# A nanobody against a DUF1573 protein

Our target is a DUF1573 domain-containing protein from Flavobacteriales.

Target sequence: MKYLFIALVALLVTSCGDDAAQAEVGDRTTMEVKRVYNAGTVVKGENIRAEFKVKNTGDKPLVIADVKPSCSCTVGDFPKEPIAPGEIGVIIANVDTDKVNGSRVDKKVTVLANTTPRTLTLKIKGTIVSK

Starting nanobody: QVQLQESGGGLVQSGGSLRLSCAASRNISSFNRMGWYRQAPGNQRELVASITGSGSINYVDSVKGRFTISRDIAENTVYLQMNSLNPEDTAVYYCKGLQLTEEPLLVYWGKGTQVTVSS

The predicted pose of the binder on its target:
């Protein structure tokens, strides 16, 4: 048995796919991410593309199960494969400032992952000015 | 203890279509993400398409525009409509379900269904 691959509860030789890609039953890890993206001042109509670099700081694969945006914010991308220990994944969220009421951006993105707690809130902040 | 059972595989000529089904033994709304993976001989299992509980859908580039993932919560089934198939799509296709619970991350795999695309 070669491993980068982890413990199965179970059965013999079931190599469950990739060595670094498989999350295990009962396996939790930790992540580190700067939780606030400051967009600064943006002109109405510009897109805010917020990047959140998520580092797996534990010793088990980090699995992002879903990323749920608040209204008027969309998820552009997030890692679909497990993030190996010590590695970094990127979550992309977009804000269309034409669809923001008022001059203030204060949007939330909820990340679901195999961490404790399972949910993490990321924030996108900024100020919109008229042209 | 959820069981996933794939069906709908088979032999099809290049340019043809197949619809794969993944029936779950429990309510699929409890999965945070479900998806289809495939494994050709000699290759690692690769993601094909996924759909999350929030409705986010992802495809690997090689299938965009040809494959469509969907789900029917009432039937506890996830589908993969595969159009414009070519021989490079030949593989065993697996359904995967991912559920975050209070204690463990739970990953469920189906047993796979063979798709063979002949020229």
């Amino acid at each position: 048995m070669k491993y980068l691959f982890i413990a199965l509860v179970a059965l013999l030789v079931t190599s469950c796919g990739d060595d670094a890609a498989q999350a295990e039953v009962g396996d939790r890890t930790t992540m580190e991410v700067k939780r606030v993206y400051n967009a600064g001042t943006v002109v109405k109509g510009e897109n805010i593309r917020a990047e959140f670099k998520v580092k797996n700081t534990g010793d088990k694969p980090l699995v992002i199960a879903d990323v749920k945006p608040s209204c008027s914010c969309t998820v552009g991308d997030f890692p679909k494969e497990p993030i190996a220990p010590g590695e970094i994944g990127v979550i992309i969220a977009n804000v269309d400032t034409d669809k923001v009421n008022g001059s203030r951006v204060d949007k939330k993105v909820t990340v679901l992952a195999n961490t404790t707690p399972r949910t993490l809130t990321l924030k996108i902040k900024g100020t919109i000015v008229s042209k | 203890q959820v069981q996933l059972q794939e069906s709908g595989g088979g032999l099809v000529q290049s340019g043809g279509s197949l619809r794969l089904s993944c029936a779950a033994s429990r309510n699929i709304s409890s999965f945070n993400r479900m998806g289809w993976y495939r494994q050709a001989p000699g290759n690692q299992r690769e993601l094909v398409a996924s759909i999350t509980g929030s409705g986010s859908i992802n495809y690997v580039d090689s299938v965009k525009g040809r494959f469509t993932i969907s789900r029917d919560i009432a039937e506890n089934t996830v589908y993969l409509q595969m159009n414009s198939l070519n021989p490079e799509d030949t593989a065993v296709y697996y359904c995967k379900g991912l559920q975050l619970t209070e204690e463990p991350l739970l990953v469920y795999w189906g047993k796979g269904t063979q798709v063979t695309v002949s020229s």

Every structure and outcome here is a computed prediction about the interface, untested by experiment.

## CDR3 and the surface around it

We begin in the binder's CDR3, numbering each chain sequentially, with glycine in place of Pro104. This is predicted to improve binding. Proline rests against the target's Val25, whereas glycine only grazes Gly26. Nearby, a backbone hydrogen bond to target Arg118 passes from binder Thr101 to Leu100, and some contact with target Ala65 is lost. Perhaps a freer backbone lets the loop settle better. This candidate becomes the incumbent, the design we build on.

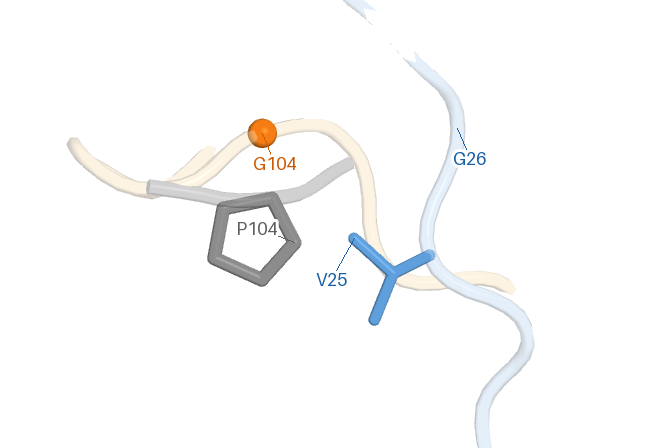
Glycine in place of Pro104 near target Val25 and Gly26, with the old residue gray, the new one orange and the target's residues blue. In every panel, a dashed line is a polar contact in that particular model; the text follows the consensus of the predictions, so the two can differ.

Next comes isoleucine in place of Val107, which leaves predicted binding about the same. Either residue makes a backbone-to-backbone hydrogen bond with target Glu24, so an extra carbon presumably adds little. We keep valine.

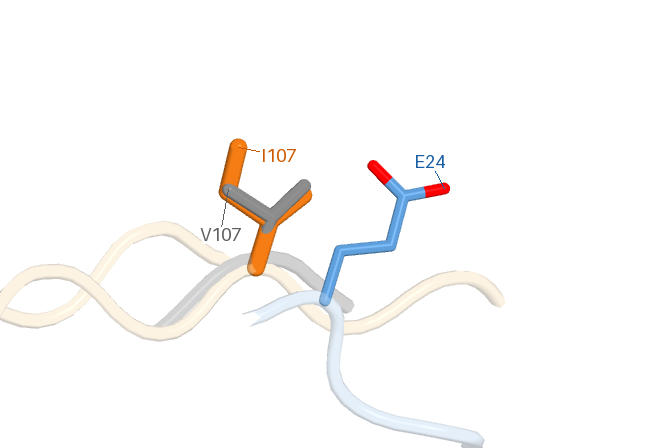
Isoleucine in place of Val107, beside target Glu24.

With isoleucine in place of Leu100, the modelled interaction gets stronger. Leucine already lies against the target's Leu112, Ala113 and Asn114. Isoleucine keeps those contacts and the backbone bond to Arg118, and also presses against Ala65 and Arg118. Elsewhere, binder Asn32 picks up target Leu112. The two side chains are isomers, so the likely lesson is shape: branching nearer the backbone seems to suit this largely nonpolar patch. Isoleucine stays.

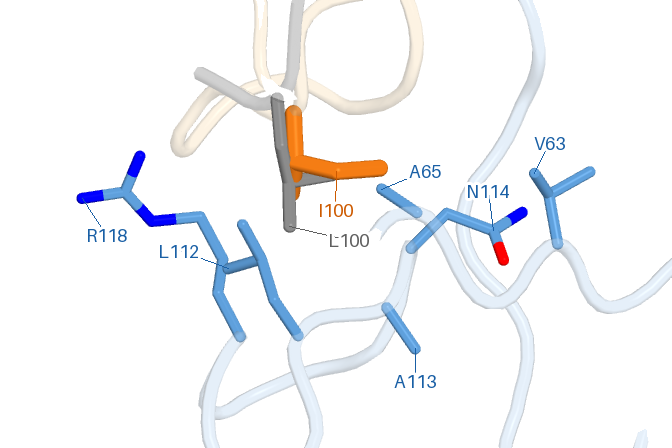
Isoleucine in place of Leu100, among target Val63, Ala65, Leu112, Ala113, Asn114 and Arg118.

Tryptophan in place of Tyr108 ranks about level with the incumbent. The larger ring sits on target Ala23 just as tyrosine does and finds no new partner, so tyrosine remains.

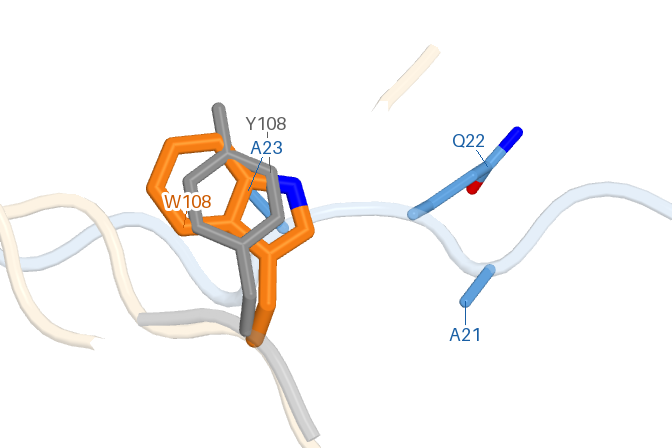
Tryptophan in place of Tyr108, near target Ala21, Gln22 and Ala23.

## CDR2 beside the target's Phe78 and Lys80

Now take two substitutions together, asparagine in place of Ser56 and tyrosine in place of Asn58. The pair is expected to help. Asn56 settles against target Phe78, which serine hardly reaches, while Tyr58 maintains the contact with target Lys80. An aromatic ring may offer lysine's long hydrocarbon stem a better surface, but we cannot divide the credit. Both are carried forward.

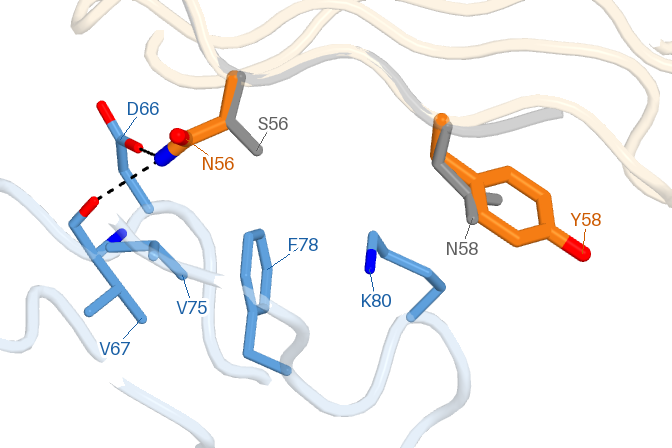
Asparagine in place of Ser56 and tyrosine in place of Asn58, with target residues including Asp66, Phe78 and Lys80.

## CDR3 beside the target's Asn114 and Arg118

Put phenylalanine in place of Leu105, and the candidate ranks higher. The ring preserves leucine's contacts with target Gly26 and Val63, along with the backbone bond to Gly26, and extends to Asn114. Binder Leu98 gains contact with target Val63, and binder Glu103 forms a backbone bond with target Arg28, although CDR2 gives up some contacts. A broader hydrophobic side chain plausibly fills this site better. Phenylalanine joins the incumbent.

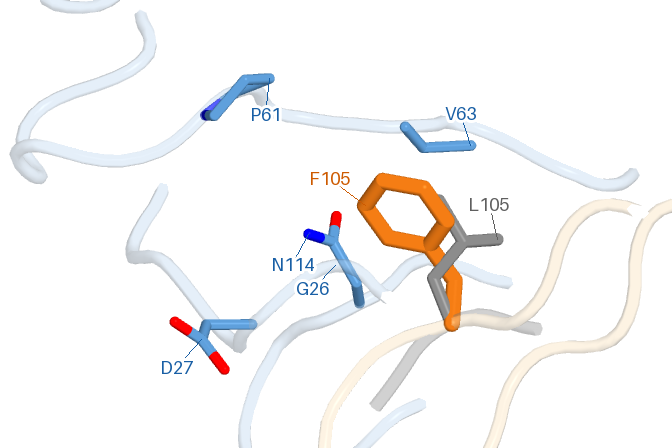
Phenylalanine in place of Leu105, amid target Gly26, Asp27, Pro61, Val63 and Asn114.

Glutamate in place of Ile100, together with phenylalanine in place of Tyr108, is predicted to impair binding severely. Glutamate forms a salt bridge with target Arg118, but loses the backbone bond to it and the contacts with Ala65, Ala113 and Asn114. Binder Phe108 no longer holds on to target Ala23. A charge on the nonpolar patch is a reasonable suspect, though neither substitution is tested alone. We keep neither.

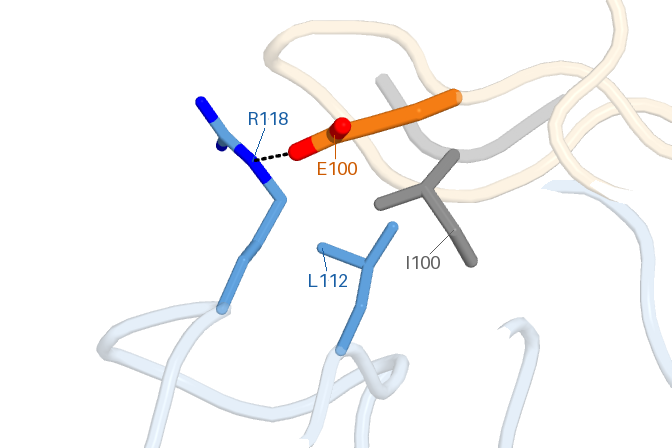
Glutamate in place of Ile100 near target Leu112 and Arg118, with the old binder overlaid on the new pose.

With aspartate in place of Thr101, the modelled interaction gets much weaker. Threonine merely brushes target Arg118, while the aspartate's backbone bonds to target Arg28. Meanwhile, binder Ile100 and Glu102 lose their backbone bonds to target Arg118 and Arg28, respectively, and binder Leu98 leaves target Val63. The loop appears to shift, and new framework contacts do not compensate. Threonine stays.

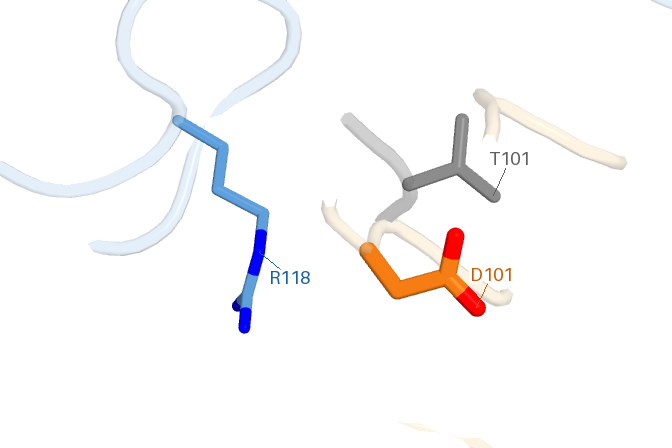
Aspartate in place of Thr101 near target Arg118, with the old binder overlaid on the new pose.

One residue along, leucine in place of Glu102 makes little difference to predicted binding. Glutamate lies against target Arg118, forms a salt bridge with it, and bonds through its backbone to target Arg28. Leucine retains only the packing, and binder Ile100 loses its backbone bond to Arg118. The incumbent stands.

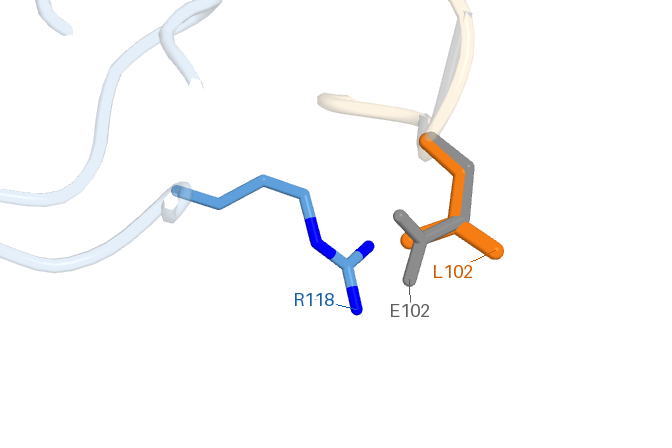
Leucine in place of Glu102, beside target Arg118.

What about glutamine in place of Glu102? The ranking hardly moves. The neutral amide only skims target Arg28 and Arg118, and the backbone bond from binder Ile100 again disappears. We retain glutamate, though its salt bridge looks dispensable.

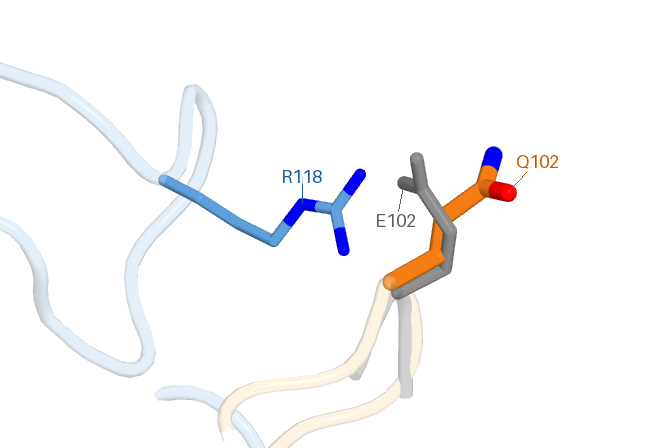
Glutamine in place of Glu102, beside target Arg118.

## Around the target's Asp66, Arg118 and Arg28

In CDR2, tryptophan in place of Ser54 leaves the modelled interaction about as strong as before. Serine touches target Lys68 and donates a side-chain hydrogen bond to Asp66. Tryptophan gives up that bond, keeps the backbone one, and spreads across target Asp66, Val67, Lys68, Thr110 and Leu112. Binder Asn56 gains hydrogen bonds, while binder Arg33 loses its packing against target Ala65. The gains and losses may cancel, and serine remains.

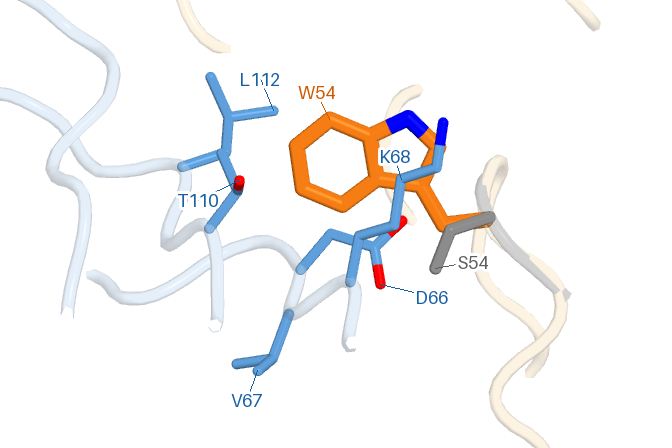
Tryptophan in place of Ser54, with target Asp66, Val67, Lys68, Thr110 and Leu112.

Back in CDR3, aspartate in place of Glu102 is expected neither to help nor to hurt. The shorter acid keeps the salt bridge to target Arg118 and the backbone bond to Arg28, but no longer lies closely against Arg118. This position seems tolerant, and we stay with glutamate.

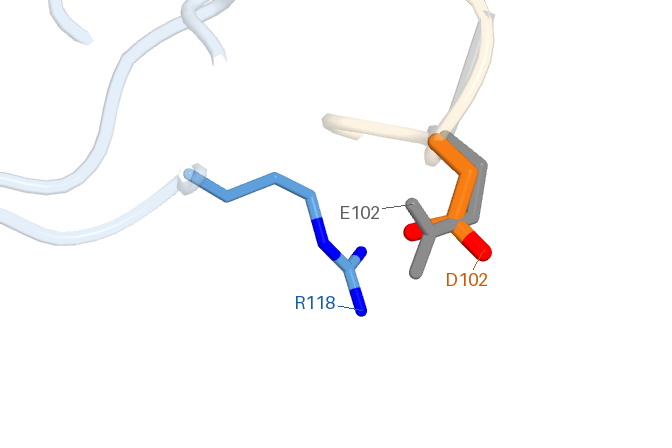
Aspartate in place of Glu102, beside target Arg118.

A candidate with methionine in place of Gly53 ranks about the same as the incumbent. Glycine's backbone bond to target Asp66 gives way to a glancing contact, while binder Thr52 regains target Phe78, possibly an even trade. We keep glycine.

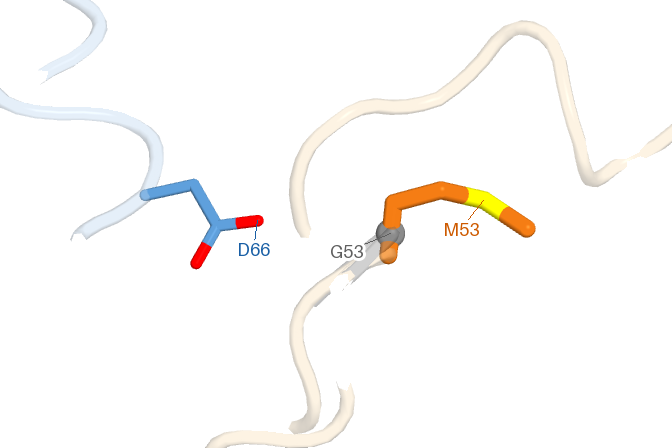
Methionine in place of Gly53, beside target Asp66.

Tyrosine in place of Gly104 is expected to hurt. Glycine sits lightly near target Gly26, Asp27, Arg28 and Asn114. Tyrosine makes a backbone bond to Arg28, as does binder Thr101, but binder Ile100 comes off target Ala65 and Leu112, and binder Leu98 off target Val63. The loop seems to trade useful nonpolar contact for hydrogen bonds. Glycine stays.

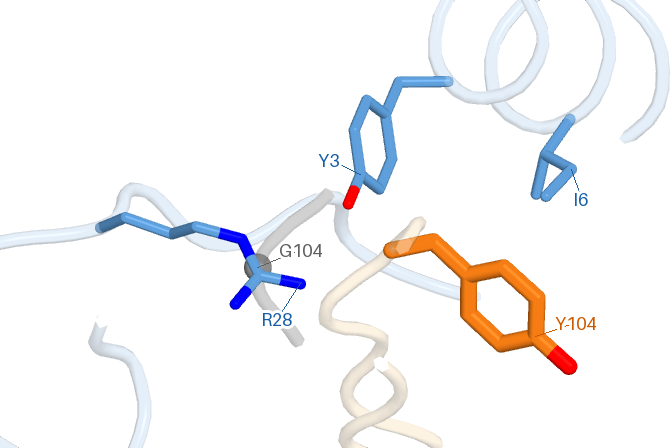
Tyrosine in place of Gly104 with target Tyr3, Ile6 and Arg28, the old binder overlaid on the new pose.

## CDR1 and CDR2

Now combine phenylalanine in place of Asn32 with tyrosine in place of Thr52. This candidate ranks far lower. In the incumbent, Asn32 touches target Leu112 and Thr52 hydrogen-bonds to target Asp66. With both rings present, the binder cannot be placed reliably, so we have no new contacts to explain the result. Crowding is one possibility. Both substitutions are dropped.

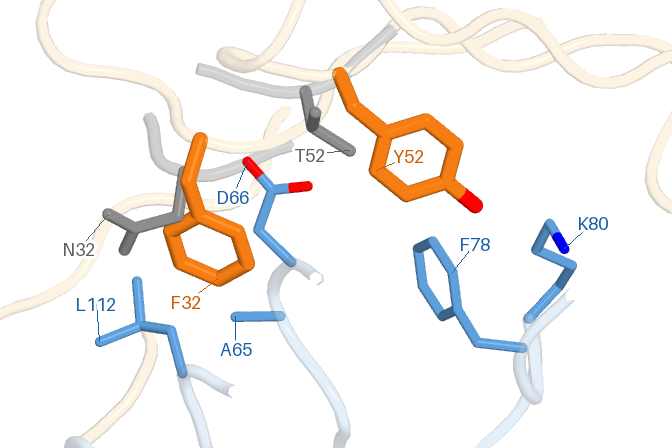
Phenylalanine in place of Asn32 and tyrosine in place of Thr52, with target Ala65, Asp66, Phe78, Lys80 and Leu112.

## CDR3 beside the target's Arg28

Asparagine in place of Gly104 is predicted to impair binding. Of glycine's light contacts, only that with target Arg28 remains. As with tyrosine, binder Thr101 bonds to Arg28, while binder Leu98 and Ile100 lose target Val63 and Leu112, respectively. Binder Glu103 also loses its backbone bond to Arg28. Since glycine outranks proline, tyrosine and asparagine, the loop probably favors a conformation most easily reached without a side chain here. The incumbent is unchanged.

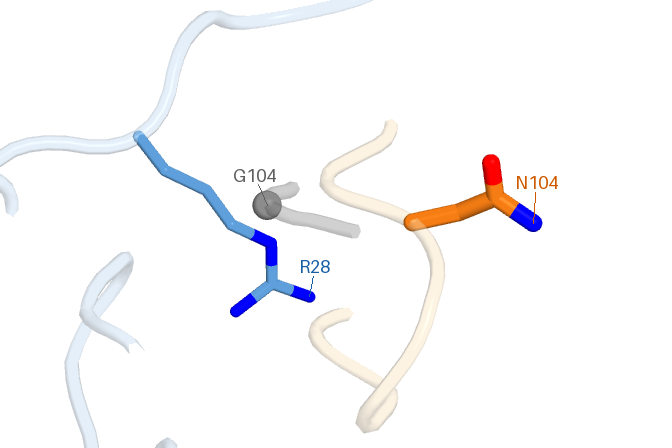
Asparagine in place of Gly104 near target Arg28, with the old binder overlaid on the new pose.

## The whole interface

The best design carries Asn56, Tyr58, Ile100, Gly104 and Phe105. It ranks far higher than the starting nanobody, and its interface is predicted with confidence.

Final nanobody: QVQLQESGGGLVQSGGSLRLSCAASRNISSFNRMGWYRQAPGNQRELVASITGSGNIYYVDSVKGRFTISRDIAENTVYLQMNSLNPEDTAVYYCKGLQITEEGFLVYWGKGTQVTVSS

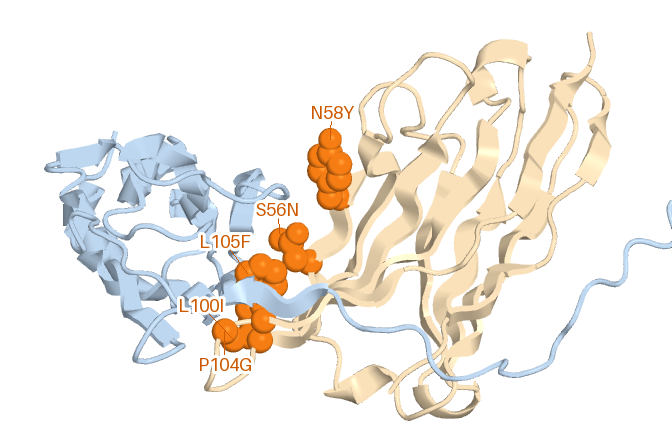
The final complex, with the target pale blue, the binder pale orange and the side chains that differ from the start as orange spheres.

So what does this target want? The predictions favor a hydrophobic CDR3 face over the target's Val63, Ala65 and Leu112 through Asn114, with a branched isoleucine at binder position 100 and an aromatic ring at 105, supported by Leu98. They favor glycine at 104, amid backbone bonds from binder residues 103, 105 and 107 to target Arg28, Gly26 and Glu24.

On the other side, the favored design keeps binder Arg33 bonded to the target's backbone and small residues at 52 to 54 around target Asp66. It also takes Asn56 and Tyr58 as a pair, with the ring against target Lys80.

Binder position 102 tolerates every replacement tried, and extra bulk at 53, 54, 107 or 108 brings no predicted gain. The predictions argue against aspartate at 101, replacing Gly104, combining glutamate at 100 with phenylalanine at 108, and pairing aromatic rings at 32 and 52. Above all, they favor preserving the nonpolar fit of CDR3 over adding a salt bridge or hydrogen bond at its expense.